Biochemist: The target is the right-handed beta helix region from an unclassified Fibrobacter, possibly one domain of a larger protein.

Target sequence: MRSKNYENQIFTEKVEVLEGTSTFENCIFEKGVYIKGDNKRHFLVGGVVRANFLSCIFRSKGDEPCVALWTRAQGEFVGCKMSSDDFVPVRIDTGAHGVFRDCSIDYPAKRCGVAIMVAASGDFGNCRFCRFGEDSAEVEPVYFDAHDKEKTRFENCSFCKK

Starting nanobody, numbered sequentially along the chain: QVKLQESGGGLVQPGESLTLSCAVSVRISNILGVGWYRQAPGKQREMVASIGRSGTQMYLDSVKGRFTVSRDNTKNTVKLQMNSLKPEDTAIYYCNAAIDVRGAFDFYWGQGTQVTVSS

Predicted structure:
Amino acid sequence: MRSKNYENQIFTEKVEVLEGTSTFENCIFEKGVYIKGDNKRHFLVGGVVRANFLSCIFRSKGDEPCVALWTRAQGEFVGCKMSSDDFVPVRIDTGAHGVFRDCSIDYPAKRCGVAIMVAASGDFGNCRFCRFGEDSAEVEPVYFDAHDKEKTRFENCSFCKK
Amino acid sequence: QVKLQESGGGLVQPGESLTLSCAVSVRISNILGVGWYRQAPGKQREMVASIGRSGTQMYLDSVKGRFTVSRDNTKNTVKLQMNSLKPEDTAIYYCNAAIDVRGAFDFYWGQGTQVTVSS
Repeated sequence: MRSKNYENQIFTEKVEVLEGTSTFENCIFEKGVYIKGDNKRHFLVGGVVRANFLSCIFRSKGDEPCVALWTRAQGEFVGCKMSSDDFVPVRIDTGAHGVFRDCSIDYPAKRCGVAIMVAASGDFGNCRFCRFGEDSAEVEPVYFDAHDKEKTRFENCSFCKK
Repeated sequence: QVKLQESGGGLVQPGESLTLSCAVSVRISNILGVGWYRQAPGKQREMVASIGRSGTQMYLDSVKGRFTVSRDNTKNTVKLQMNSLKPEDTAIYYCNAAIDVRGAFDFYWGQGTQVTVSS
């Protein structure tokens, strides 16, 4: 997708944000949303791929996340609801950064709720992460690649079991 | 224990092709998804392609149309076909797999395979 504002839409296919800044308000995503930057352009003014989501609902199934941020992309999620039936709902990868405010994230207890990989980072404020289904004490709610933990923040967040 | 091993790297000329394979020590049905990453000298590792359990594919824009990721269920491998290779594709290529064996979900890295495209 190119830079665009979307309002009150239902997306039944995967969504890719590949350039510019896109804003989604009150939208529903029935497959994964992928925000993909480009190492060649990210340092230029206007070259960072950005997507902003206000009051959106993400429902992923099977092997898809609700959202994935790649390659220095930037995402902002305010008042969003995310649910995944079998996979990790939030993936932030390859130097990307995600800001989440007032979000709720429901995910299978046998998965992590967030995976942060390869110099990526997240900033989560007032978010609720709730596990469902068969509990596994050995699966951590947040996965970090070996060196990425210190760049990610959680403030006023809760991790619950449904 | 879960092990991943990449193979198929090598030295090629610009415009040539290579096929990388990621062999996984568990049944392919336990693999929820595989990502291919690359790291050039002095640069950060980056994801270039991924494939999910259902076959859903994702690509970095700079490789889309040239690279194809696929699963080979008969050989318990995931492959990355790299066509029209360019010098900027020179890197160590790694696979990473999200694997669930009897509820023991985790992510696993391979050791990498070198791809060199001469300039």

Structural biologist: Every structure and outcome here is a computed prediction, untested by experiment.

Biochemist: What does Met58→Leu/Phe107→Met do to the nanobody?

Structural biologist: The modelled interface deteriorates sharply. Met58 in CDR2 lies against the target's Lys14, Tyr34 and Trp70, and Phe107 in CDR3 against its Ala115, Met117 and Tyr143. The variant cannot be placed reliably, and either mutation could be responsible.

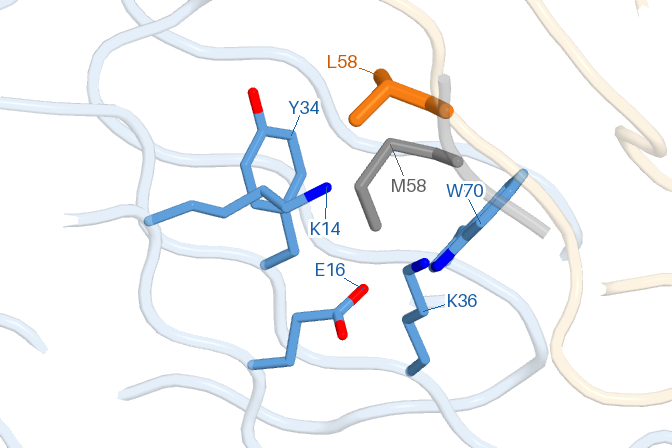
Met58→Leu near target Lys14, Tyr34 and Trp70, with the old side chain gray, the new one orange and target residues blue. These views use one predicted model apiece and draw its polar contacts as dashes; some don't hold up in repeat predictions, and the text doesn't count them.

Biochemist: And Arg53→Ser/Thr56→Ser, both in CDR2?

Structural biologist: That is predicted to weaken binding. Ser53 hydrogen-bonds to target Asp63 but lacks arginine's salt bridge to Asp86. Position 56 trades packing on target Glu64 for a hydrogen bond to Lys14. The lost charge pair is a plausible cause, though not isolated.

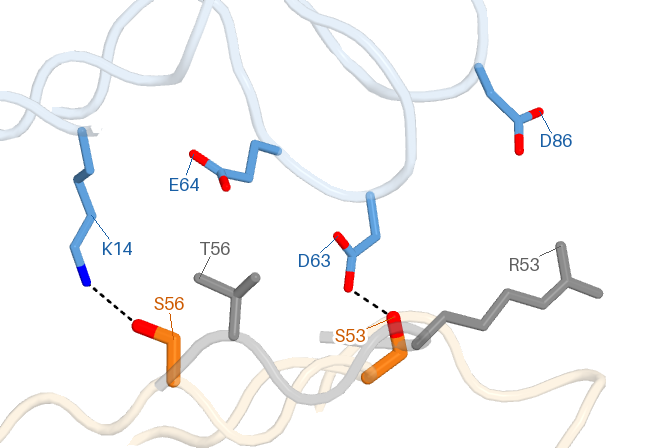
Arg53→Ser/Thr56→Ser with target Lys14, Asp63, Glu64 and Asp86.

Biochemist: How does Gly52→Pro/Phe105→Glu fare?

Structural biologist: The calculation strongly disfavors it, and no dependable pose emerges. Gly52 only grazes target Asp63, while Phe105 in CDR3 covers the target's Val88, Arg111 and Val139. Proline might distort CDR2, or glutamate might suit that greasy patch poorly.

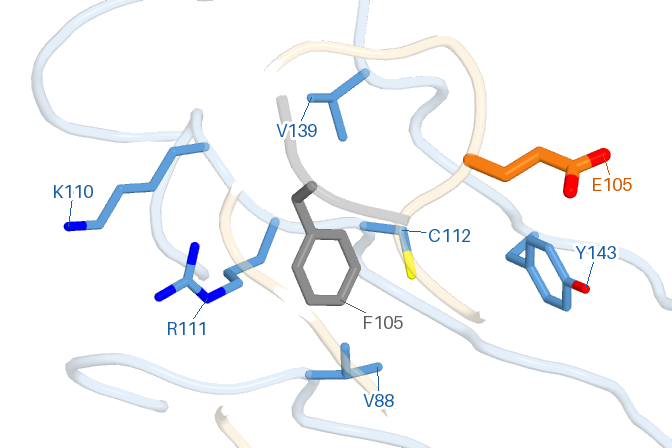
Phe105→Glu laid onto the earlier design's pose, near target Val88, Arg111 and Val139.

Biochemist: What about Leu32→Thr/Gly103→Leu?

Structural biologist: It is predicted to weaken binding greatly, leaving the pose uncertain. Leu32 in CDR1 rests on target Phe87 and Arg111, and Gly103 in CDR3 just brushes target Val139. Threonine may cover too little, or leucine may crowd the loop.

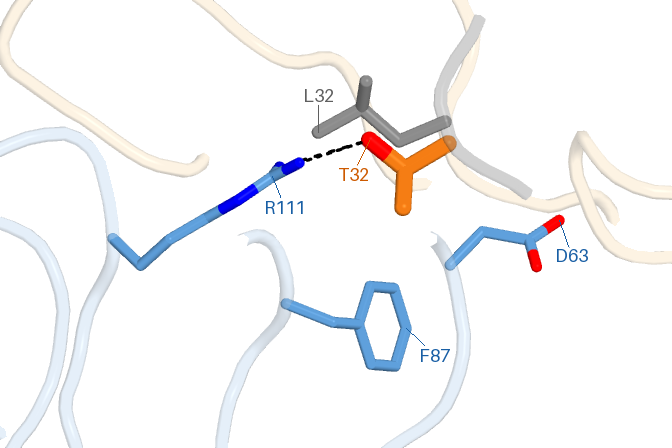
Leu32→Thr beside target Asp63, Phe87 and Arg111.

Biochemist: Asp106→Glu, in CDR3?

Structural biologist: The calculation disfavors it. Both residues make only glancing contact with target Tyr143, so the contacts don't explain the result.

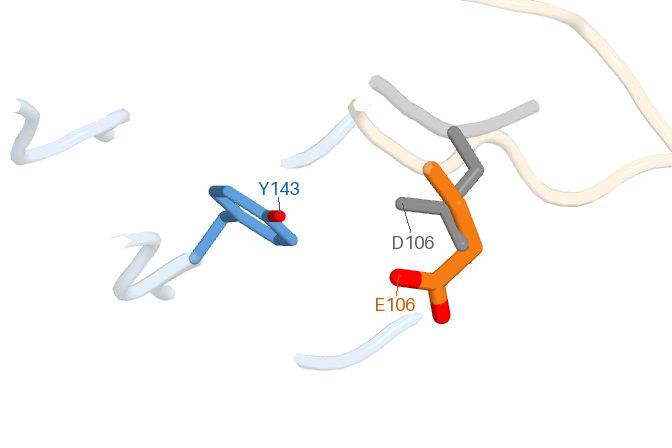
Asp106→Glu near target Tyr143.

Biochemist: And Gly33→Tyr, in CDR1?

Structural biologist: The modelled interface improves, and this becomes the reference. Glycine has no stable contact, whereas tyrosine lies against target Phe87 and Arg91. An aromatic ring suits both a phenyl ring and arginine's flat guanidinium group, which probably outweighs Phe107 losing touch with target Met117.

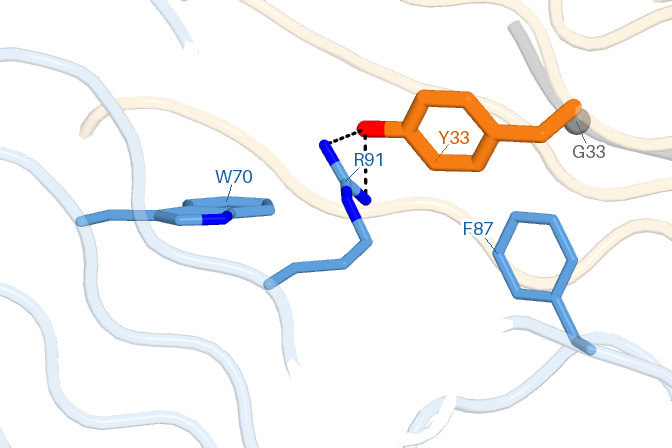
Gly33→Tyr with target Trp70, Phe87 and Arg91.

Biochemist: What comes of Phe105→Asp on that reference?

Structural biologist: The calculation disfavors it heavily and gives no trustworthy pose. With only one mutation, the loss traces to position 105. A possible charge pair with target Arg111 apparently cannot replace a ring covering Val88 and Val139 too.

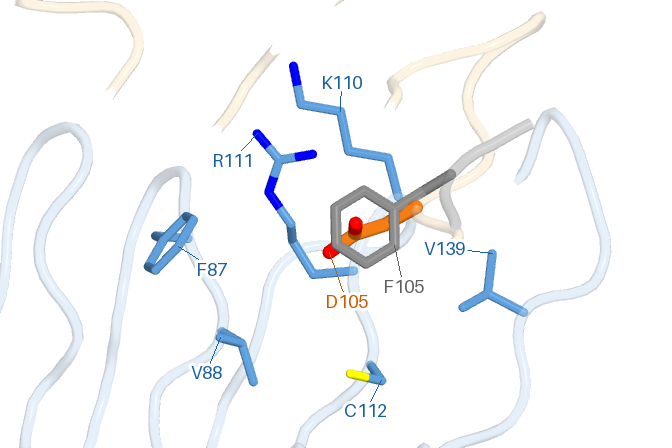
Phe105→Asp among target Phe87, Val88, Arg111 and Val139.

Biochemist: How about Leu32→Asn/Arg53→Thr?

Structural biologist: The modelled interface deteriorates severely, with no reliable placement. The step removes both the leucine on target Phe87 and Arg111 and the arginine paired with target Asp86. Arg53 does sit near the like-charged Arg111, but any relief from that repulsion seems insufficient.

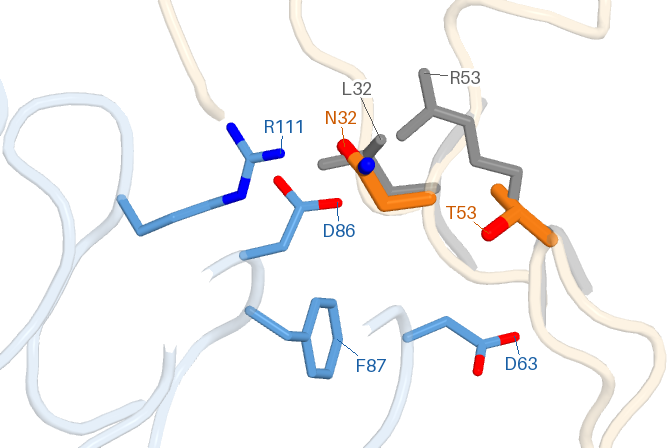
Leu32→Asn/Arg53→Thr with target Asp63, Asp86, Phe87 and Arg111.

Biochemist: And Asn96→Asp/Phe105→His, both in CDR3?

Structural biologist: Binding is predicted to weaken substantially. Asn96 scarcely reaches target Met117, while Asp96 gains a salt bridge to target Arg91. However, His105 holds no lasting contact, and the nanobody's Trp109 leaves target Val118. Histidine may be too polar here, though the two effects aren't separated.

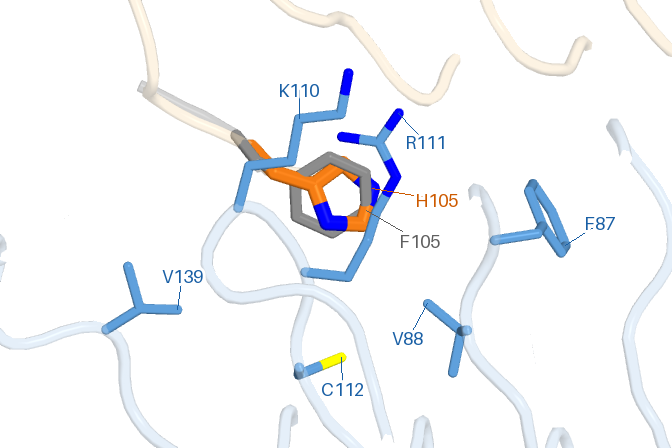
Phe105→His near target Phe87, Val88, Arg111 and Val139.

Biochemist: What does Leu32→Met/Ser54→Arg give?

Structural biologist: The calculation favors it, so both mutations enter the reference. Met32 keeps the packing on target Phe87 and Arg111. Arg54 gives up serine's side-chain hydrogen bond to target Asp63 but keeps the backbone one, packs against Gly62 and Asp63, and forms a salt bridge with Asp86. The nanobody's Gly55 and Thr56 add backbone hydrogen bonds to Asp63. A positive charge suits this acidic patch, although neither mutation can take sole credit.

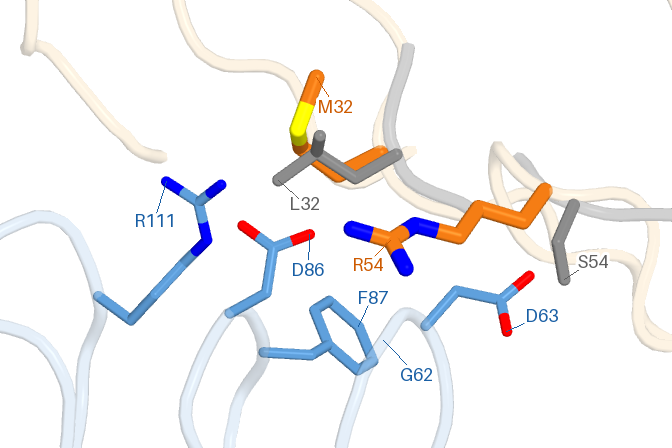
Leu32→Met/Ser54→Arg with target Gly62, Asp63, Asp86, Phe87 and Arg111.

Biochemist: What about Tyr33→Asp?

Structural biologist: The modelled interface deteriorates. Aspartate still touches target Phe87 and replaces packing on Arg91 with a salt bridge. Elsewhere, the nanobody's Tyr37 gains a hydrogen bond to Arg91 and its Gln44 reaches target Ala119, but Arg54 loses target Gly62 and Phe107 loses Cys112. The ring's broad surface seems worth more than the charge pair.

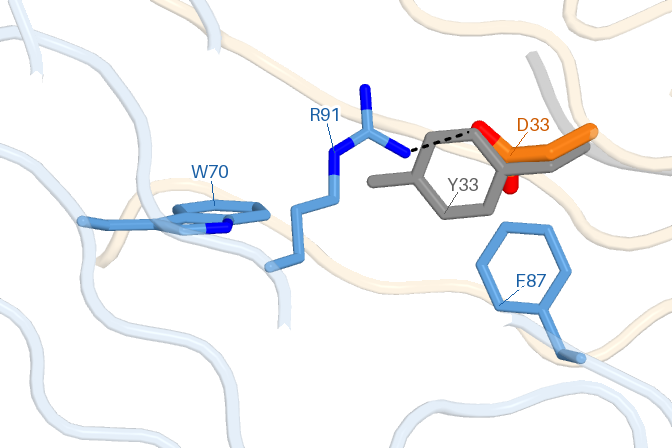
Tyr33→Asp with target Trp70, Phe87 and Arg91.

Biochemist: And Phe105→Gln?

Structural biologist: It is strongly disfavored by the calculation. Glutamine stays against target Arg111 and makes a backbone-to-backbone hydrogen bond with Lys110, but gives up Phe87, Val88 and Val139. Met32 also slips off target Phe87, and Phe107 off Ala115. New hydrogen bonds from Tyr33 and Tyr37 to target Arg91 don't compensate, suggesting that position 105 needs nonpolar bulk.

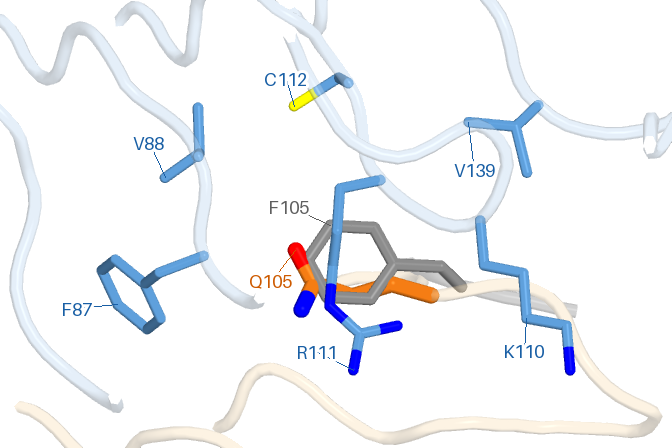
Phe105→Gln among target Phe87, Val88, Lys110, Arg111 and Val139.

Biochemist: How does Tyr33→Ile/Tyr59→Thr do?

Structural biologist: It is predicted to weaken binding. Isoleucine keeps target Phe87 but no longer packs on Arg91, which hydrogen-bonds to the nanobody's Tyr37. Thr59 in CDR2 preserves the backbone hydrogen bond to target Lys36. Met58 loses contact with target Glu16, and Phe105 with Phe87.

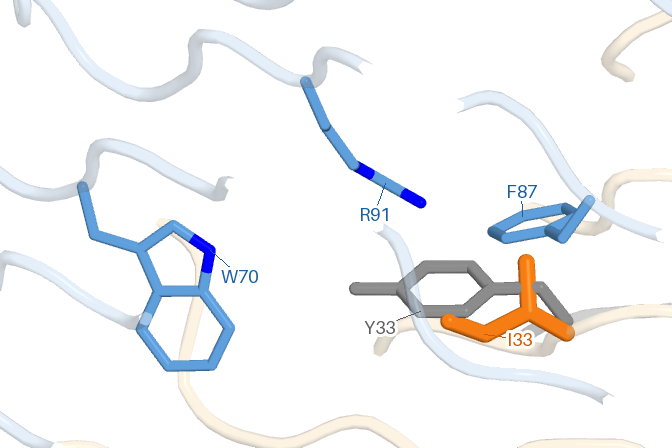
Tyr33→Ile near target Trp70, Phe87 and Arg91.

Biochemist: And Tyr33→Ile alone?

Structural biologist: The modelled interface deteriorates sharply. Again isoleucine packs only on target Phe87, with Tyr37 bonding to Arg91. Gly55 loses its bond to target Asp63, and packing fades between Met58 and target Lys36 and between Phe107 and target Cys112. Hydrophobicity alone seems insufficient at 33. The contacts don't clearly show why the version with Thr59 suffers less.

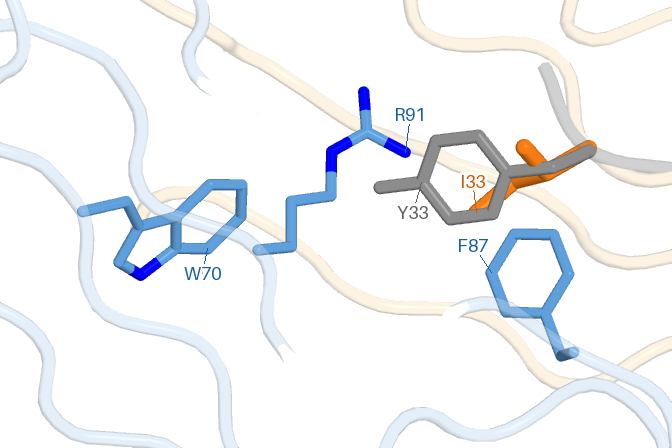
Tyr33→Ile on its own, with target Trp70, Phe87 and Arg91.

Biochemist: What about Arg54→Lys/Thr56→Ser?

Structural biologist: This is predicted to strengthen binding, and becomes the reference. Lys54 keeps the backbone bond and packing with target Asp63, but loses Gly62 and the Asp86 salt bridge. Ser56 retains threonine's hydrogen bonds to Asp63 and packing on Glu64, while Met58 leaves target Lys14. The contacts don't explain the gain, but that bridge from position 54 looks dispensable. Ser56 being tolerated here also hints that losing Arg53 is the problem in the earlier pairing.

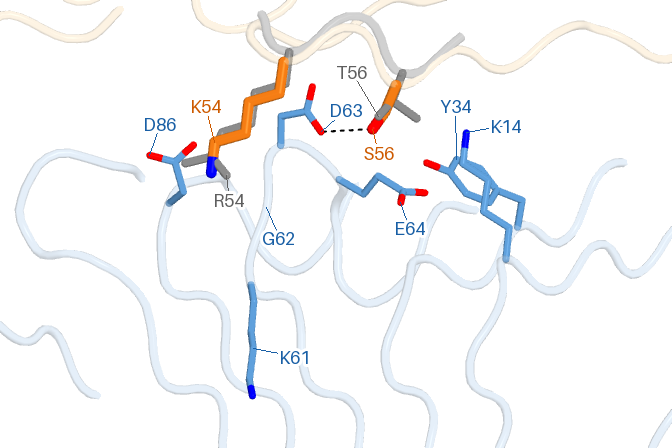
Arg54→Lys/Thr56→Ser with target Gly62, Asp63, Glu64 and Asp86.

Biochemist: And Ser50→Val/Phe107→Leu?

Structural biologist: The calculation disfavors it greatly, with no credible pose. Ser50 in CDR2 lightly touches target Trp70, and Phe107 rests on target Cys112, Ala115 and Tyr143. Valine may crowd the site, or leucine may fill less space than the ring.

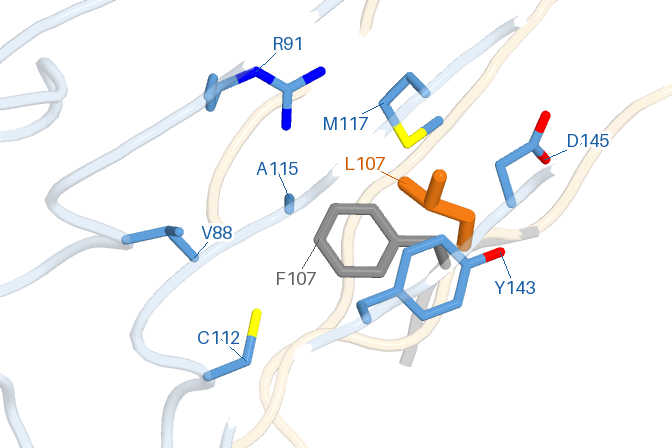
Phe107→Leu laid onto the earlier design's pose, near target Cys112, Ala115 and Tyr143.

Biochemist: Which design comes out best overall?

Structural biologist: The one carrying Leu32→Met/Gly33→Tyr/Ser54→Lys/Thr56→Ser. It is strongly favored over the start, and its interface is modelled with confidence.

Final sequence: QVKLQESGGGLVQPGESLTLSCAVSVRISNIMYVGWYRQAPGKQREMVASIGRKGSQMYLDSVKGRFTVSRDNTKNTVKLQMNSLKPEDTAIYYCNAAIDVRGAFDFYWGQGTQVTVSS

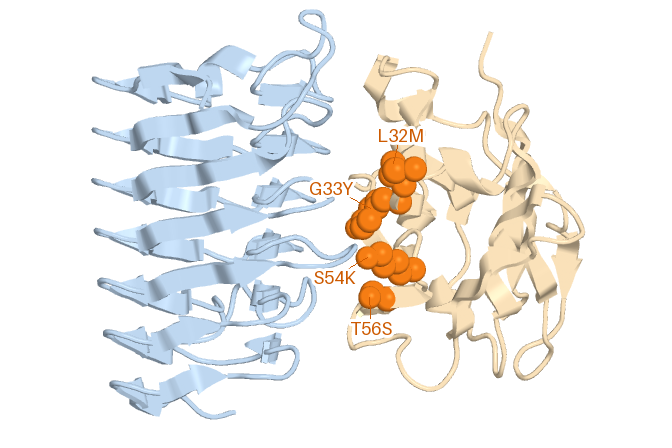
The whole final complex, target pale blue and nanobody pale orange, with side chains that differ from the start as orange spheres.

Biochemist: So what does this target want from a binder?

Structural biologist: The predictions favor broad packing around the target's Phe87, Val88, Arg91, Arg111 and Val139. Single mutations give the clearest support for the nanobody's Tyr33 and Phe105, and also favor aspartate over glutamate at 106. Paired mutations suggest keeping leucine or methionine at 32, methionine at 58 and phenylalanine at 107.

In CDR2, they favor Arg53 paired with target Asp86, a basic residue at 54 and a small hydroxyl at 56, with the backbone from 53 to 56 bonding to target Asp63. The nanobody's Tyr37, Glu46, Met47, Lys64, Asp100 and Trp109 also make contacts, though no step tests them.

What they disfavor is polar or acidic residues at 105, giving up the ring at 33, and trading close packing for a salt bridge just because a target arginine is nearby.